An exposed β-strand poses a chemical problem in two parts: its backbone amides and carbonyls need hydrogen-bond partners, while its nonpolar side chains are best shielded from water. The site considered here is built largely from such strands, in a glyoxalase-like domain-containing protein from Myxococcota, and its partner is a 66-residue minibinder. All structures are computed, and each change in binding is a prediction rather than a measurement.

Target sequence: MQHSVELVMMQAREVAPTAAFYVEALGFEHLGGDADGATLQRGSLQLVIQRDPEFTPASGPRVHVPVELPTLESVWEHDRASNPDLPGPQLAAGGIFEYLTRDPAGNVVRLKAPIPTSAPPTPR

Starting binder: SEEEEEEYEESGEIYEEPGFFSIRLSRRSFLRFNAFKRELLRKGVDKNKFPRFISFLKKLKREDLQ

This is the structural model for those sequences.
Amino acid sequence: MQHSVELVMMQAREVAPTAAFYVEALGFEHLGGDADGATLQRGSLQLVIQRDPEFTPASGPRVHVPVELPTLESVWEHDRASNPDLPGPQLAAGGIFEYLTRDPAGNVVRLKAPIPTSAPPTPR
Amino acid sequence: SEEEEEEYEESGEIYEEPGFFSIRLSRRSFLRFNAFKRELLRKGVDKNKFPRFISFLKKLKREDLQ
Repeated sequence: MQHSVELVMMQAREVAPTAAFYVEALGFEHLGGDADGATLQRGSLQLVIQRDPEFTPASGPRVHVPVELPTLESVWEHDRASNPDLPGPQLAAGGIFEYLTRDPAGNVVRLKAPIPTSAPPTPR
Repeated sequence: SEEEEEEYEESGEIYEEPGFFSIRLSRRSFLRFNAFKRELLRKGVDKNKFPRFISFLKKLKREDLQ
């Protein structure tokens, strides 16, 4: 039962490639927009992106996105194709994989995925 | 002191930096924000949309805490 919604507002030099990352790689719905701004939503998280051609993505705030493990792995594999030195996913306490990536605006995105519970038929 | 009150009341649920803002709202307040956003966008693009959005969101958060 969801009684609250998280709203994240961010700037980006280029809206379309930033929005495409969240929609295509992470499964957000595109609710509307144009070259100057976009609104995206996934579950109880809404992202509002506004164009700022002077945006500089230094250390950037972190966006936390819960995903399924195959989605997290697909993002990691894509990133590694372009940069083999990137750190891989890390297993955190409670059986959650985490992976830090960046969206095309340069914001740090933390992906969180539980290990599938149907996991190991293999003994030991 | 108003900023201190807002930050104190919302520090666990608001995060703000240049170019980035995060807030958690009730679903009712979220729907009111969406209506506000649609109306503002319908009237045309405003380069200062984020400050207007942020000001309205902070007002909605105060109402949620009542």

In the starting model, the binder's second strand pairs with the target, joining the backbones of binder Phe21, Ile23 and Leu25 to those of target Met9, Leu7 and Val5. The binder's second and third helices lay further side chains against the target's strands. Each candidate is made from the current lead, the best design so far, and compared with it.

With p.Phe33Tyr, the design is expected to be a weaker binder. This residue in the binder's second helix rests on target Leu7 before and after, and the backbone of binder Lys47 gains a hydrogen bond to target Gln50. The contacts do not explain the decline, though an unpaired hydroxyl near a nonpolar surface could be costly.

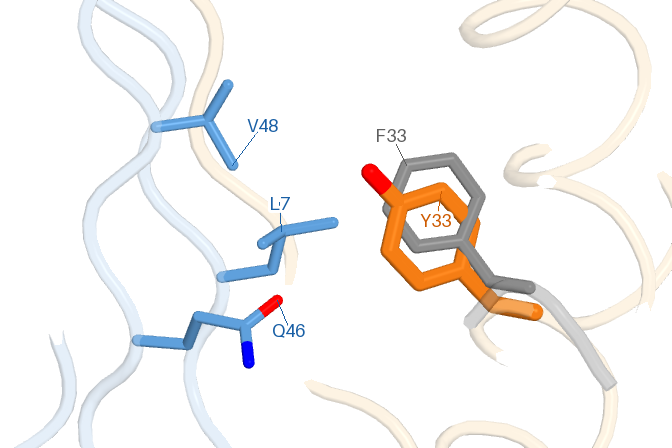
Binder p.Phe33Tyr near target Leu7, Gln46 and Val48, with the old side chain gray, the new one orange and target residues blue. Throughout, dashed lines are the polar contacts of just the one model drawn; only those that persist from model to model count as bonds in the text.

The substitution p.Gly19Ser is predicted to destabilize the complex greatly. Gly19, in the loop before the binder's second strand, forms a backbone hydrogen bond with target Gln11; serine loses it and touches target Phe55 instead. Glycine may allow a backbone shape that a residue with a side chain cannot easily adopt.

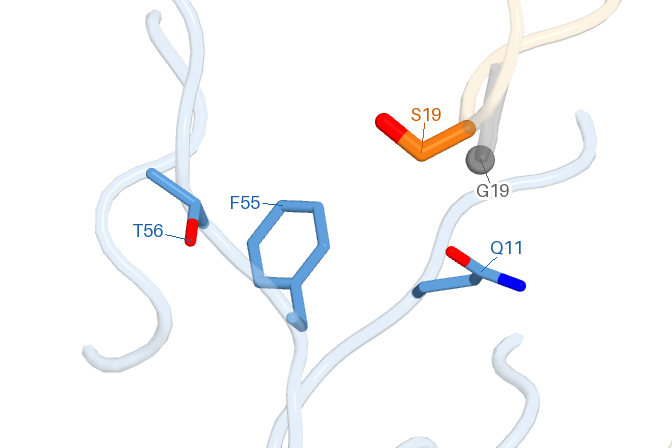
Binder p.Gly19Ser with target Gln11, Phe55 and Thr56.

Next door, p.Phe20Tyr is inferior by the score. This binder strand residue originally lies against target Val8, Met10, Pro61 and Val63. Tyrosine keeps Val8, leaves the others, and meets target Arg62, hydrogen-bonding to its backbone. The polar bond apparently does not repay the lost nonpolar contact.

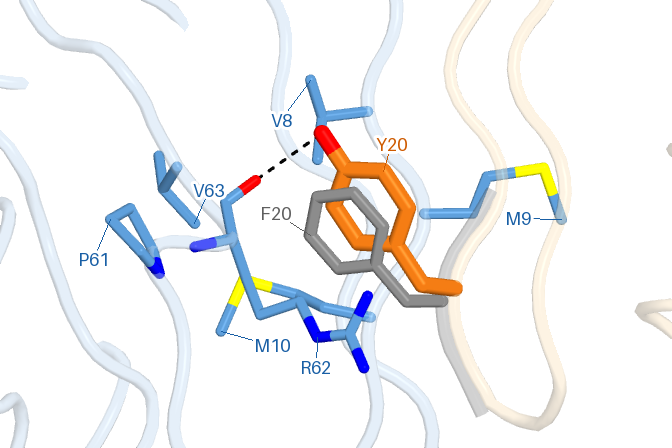
Binder p.Phe20Tyr among target Val8, Met10, Pro61, Arg62 and Val63.

A far weaker binder is expected from p.Ile23Glu. Binder Ile23 engages target Leu7 through both backbone and side chain, whereas the glutamate variant cannot be placed reliably on the target. Burying a carboxylate against leucine would be expensive, and glutamate also favors strands less than isoleucine does.

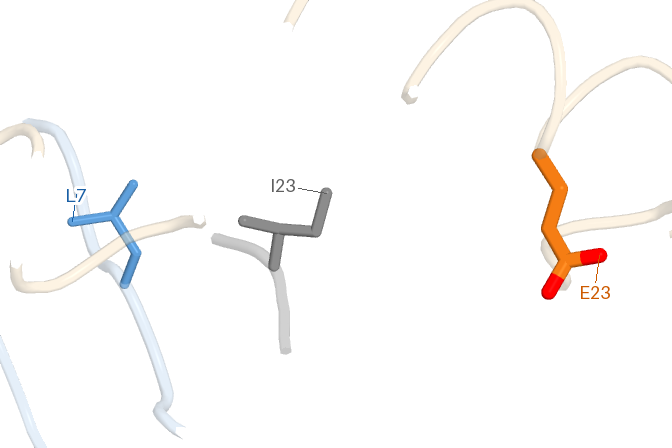
Binder p.Ile23Glu, overlaid on the lead's pose, beside target Leu7.

For p.Phe20His, the prediction is a strongly destabilized complex. No dependable binding arrangement emerges, so the new contacts are unknown. Histidine is aromatic, but probably too small and polar to replace phenylalanine on the patch around target Val8.

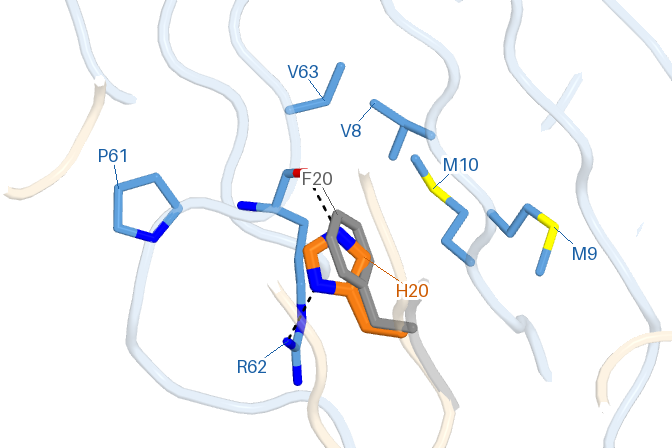
Binder p.Phe20His with target Val8, Met10, Pro61 and Val63.

In the binder's third helix, p.Phe50Leu is far inferior by the score. Phenylalanine spans target Met9, Met10, Gln11, Val48 and Gln50, while leucine reaches only Met9. Being hydrophobic seems insufficient without the breadth to cover this surface.

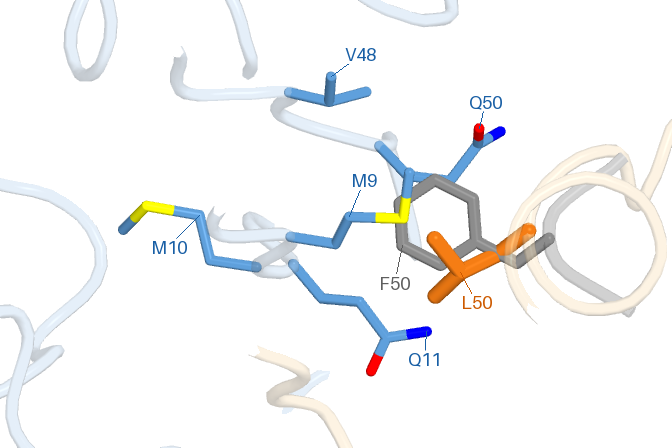
Binder p.Phe50Leu facing target Met9, Met10, Gln11, Val48 and Gln50.

At the same position, p.Phe50His is expected to give a much weaker binder. Histidine retains target Met9 and Gln50 but gives up the rest, and binder Arg27 loses its backbone bond to target His3. A small, polar ring appears to cover too little as well.

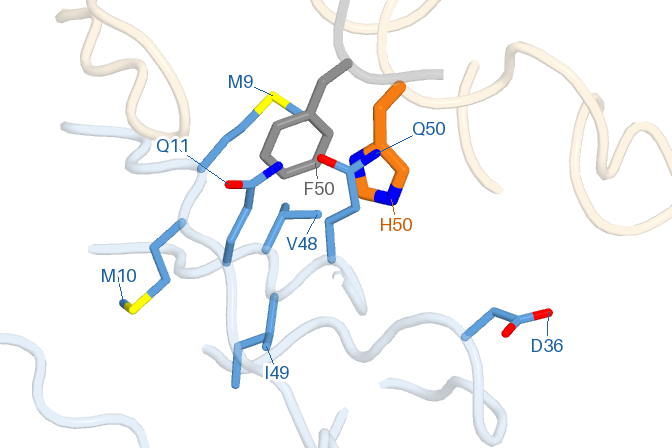
Binder p.Phe50His near target Met9, Gln11, Val48 and Gln50.

The candidate carrying p.Phe30Val is predicted to stabilize the complex. In the binder's second helix, Phe30 touches target Val5 and Gln46; valine keeps Val5 and trades Gln46 for Leu7. Elsewhere, binder Arg24 gains a hydrogen bond to target Ser4, and binder Phe53 and Leu57 reach target Gln50 and Met9, respectively. Binder Arg27 loses its bond to target His3, and binder Phe50 leaves target Val48. The smaller side chain may let the helices settle more snugly, and this design becomes the current lead.

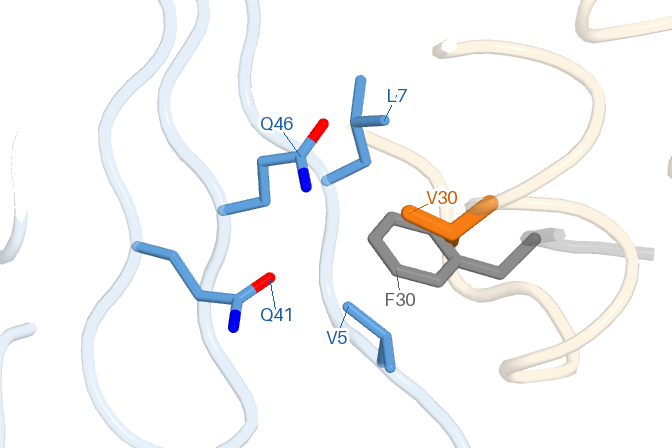
Binder p.Phe30Val with target Val5, Leu7, Gln41 and Gln46.

On this background, p.Phe20Asp is far inferior by the score. The lead's Phe20 now rests on target Val8 and Arg62, but with aspartate the binder's placement becomes uncertain. Any attraction to the arginine presumably cannot compensate for removing the ring and putting a charge near valine.

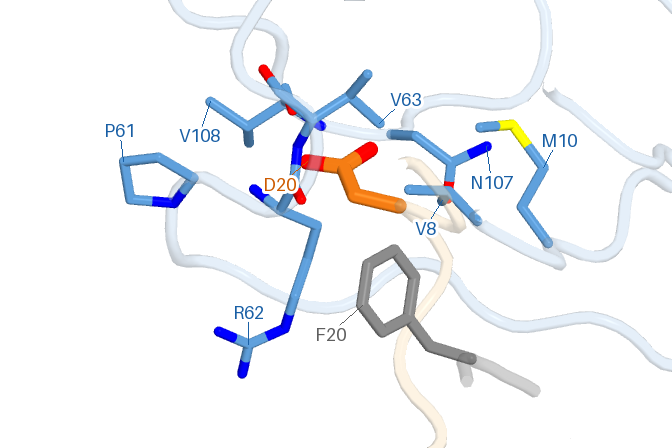
Binder p.Phe20Asp, overlaid on the lead's pose, near target Val8, Met10 and Arg62.

Revisited in the current lead, p.Phe20Tyr leaves predicted binding about the same. Tyrosine preserves the contacts with target Val8 and Arg62 and adds a hydrogen bond to the Arg62 backbone. Phenylalanine here no longer touches target Met10, Pro61 or Val63, so there may be less to lose than before. The lead keeps Phe20.

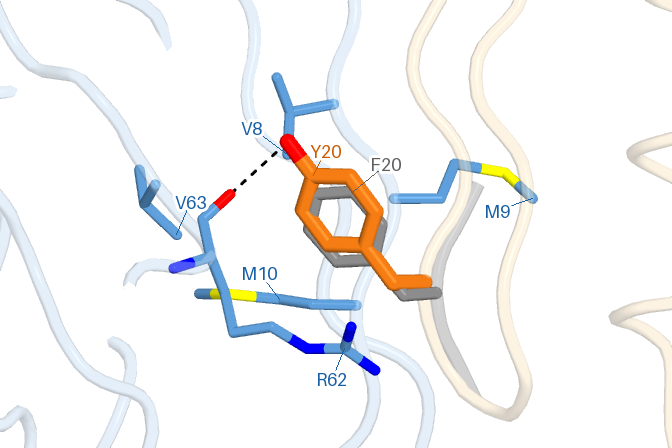
Binder p.Phe20Tyr in the Val30 background, with target Val8, Met10 and Arg62.

Introducing p.Glu17Trp is predicted to destabilize the complex severely. Glu17, on the binder's first strand, forms a salt bridge with target Arg62, while tryptophan finds no lasting contact. The binder shifts, with its Phe21 and Leu57 leaving target Met9 and its Val30 leaving target Leu7. Either the missing charge pair or the added bulk could be responsible.

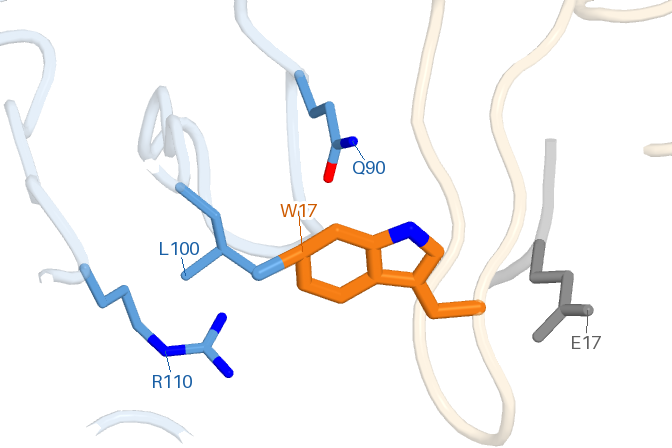
Binder p.Glu17Trp near target Gln90, Leu100 and Arg110, with the earlier binder overlaid on the new pose.

The score is essentially indifferent to p.Arg28Leu. Neither side chain at this position in the binder's second helix stays in touch with the target, which probably explains the tolerance. Binder Arg27 regains its backbone bond to target His3, but the lead stands.

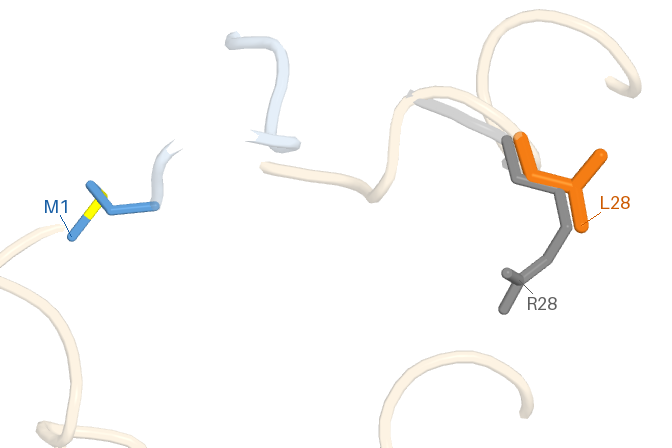
Binder p.Arg28Leu with target Met1.

With p.Phe53Asn, a much weaker binder is expected. Phe53, in the binder's third helix, covers target Met9 and Gln50, and the asparagine variant yields no trustworthy model of the complex. A short, polar amide likely leaves the methionine poorly covered and may also unsettle the helix.

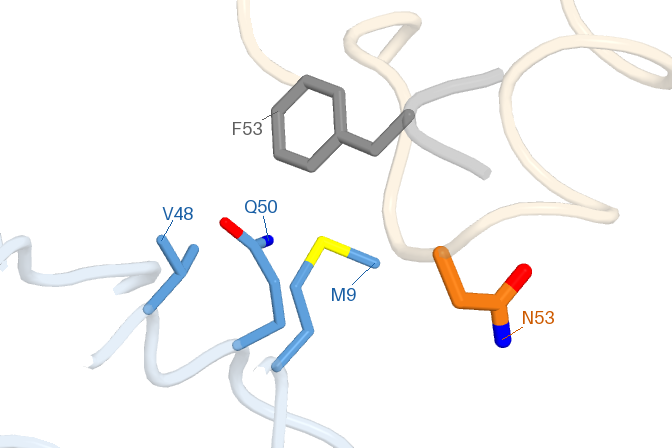
Binder p.Phe53Asn, overlaid on the lead's pose, near target Met9, Val48 and Gln50.

The substitution p.Phe33Met proves far inferior by the score. The lead's Phe33 lies across target Leu7 and Met9; with methionine, the binding geometry is unresolved. Taken with the tyrosine result, this suggests that the position suits a rigid ring without a polar tip.

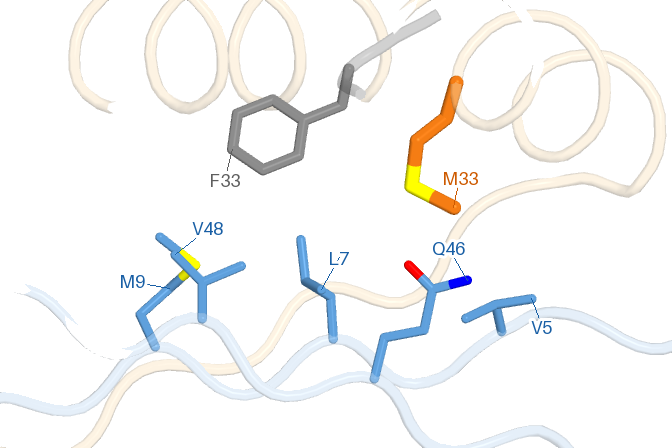
Binder p.Phe33Met among target Val5, Leu7, Met9, Gln46 and Val48.

A stronger binder is expected from p.Phe50Trp. Tryptophan touches the same target residues as the lead's phenylalanine, namely Met9, Met10, Gln11 and Gln50, so new partners do not account for the gain. Its larger ring system plausibly covers them more fully, consistent with the predicted losses for leucine and histidine. The current lead now carries Val30 and Trp50.

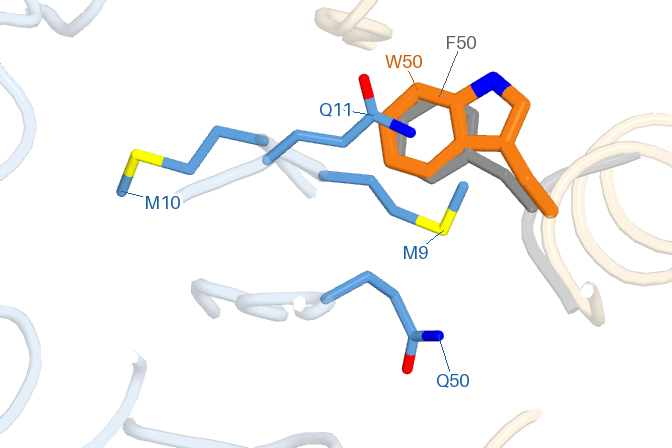
Binder p.Phe50Trp against target Met9, Met10, Gln11 and Gln50.

Predicted stability hardly changes with p.Ile23Val. Valine keeps the backbone bond to target Leu7 but loses the side-chain contact, while binder Ile54 picks up target Met9. Unlike glutamate, valine is nonpolar and β-branched, which may suffice to maintain the strand pairing. Ile23 stays in the lead.

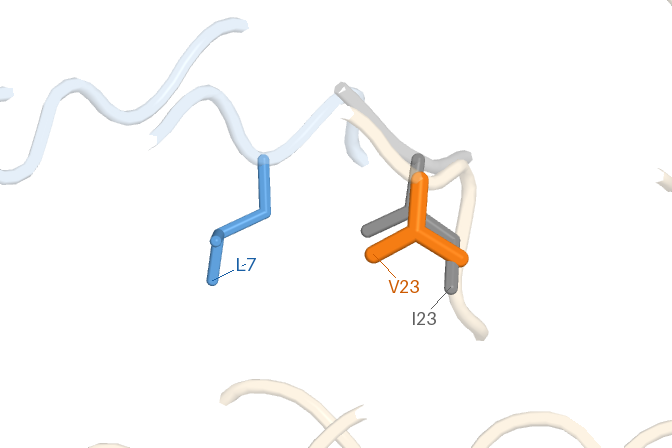
Binder p.Ile23Val beside target Leu7.

The charge reversal p.Arg27Glu is about level by the score. In this lead, Arg27 in the binder's second helix has its backbone bond to target His3. Glutamate keeps that bond and also leans against the histidine, while binder Arg24 loses a salt bridge with target Glu6. The changes may offset each other, and the substitution is not carried forward.

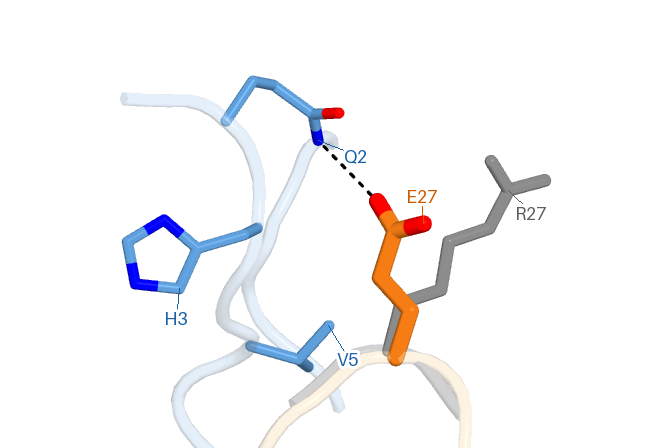
Binder p.Arg27Glu with target Gln2, His3 and Val5.

The best design overall is p.Phe30Val + p.Phe50Trp. It is predicted to be a much stronger binder than the starting design, and its interface is modelled with confidence.

Final binder: SEEEEEEYEESGEIYEEPGFFSIRLSRRSVLRFNAFKRELLRKGVDKNKWPRFISFLKKLKREDLQ

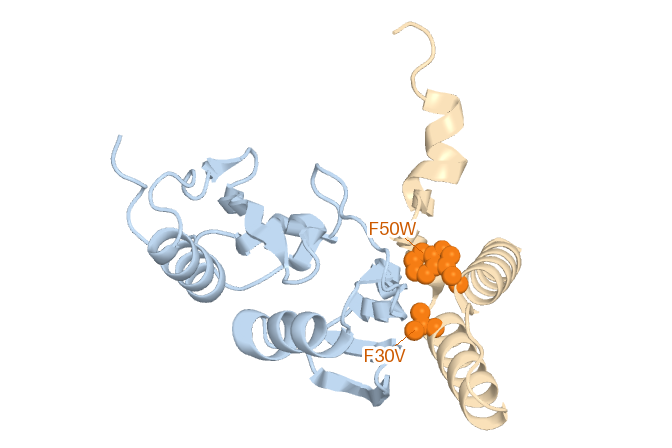
The final complex, with the target pale blue, the binder pale orange and the side chains of binder Val30 and Trp50 as orange spheres.

The predictions favor a binder that pairs its backbone with the target from His3 to Gln11 and covers target Val5, Leu7 and Met9 with nonpolar side chains. Along the binder's paired segment, they favor glycine at position 19, a large aromatic ring at 20, and isoleucine or valine at 23. Nearby, binder Glu17 supplies a negative charge for target Arg62. In the binder's helices, size needs matching to position: compact valine at 30, phenylalanine at 33 and 53, and broad tryptophan at 50. Binder positions 27 and 28 tolerate the substitutions tried.

The models argue against placing charged or small polar side chains on the target's nonpolar patches, shrinking the ring at binder position 50, or exchanging binder Phe33 for tyrosine or methionine. They also disfavor serine at binder position 19 and tryptophan at 17. An added hydrogen bond alone is no assurance of better predicted binding at this site.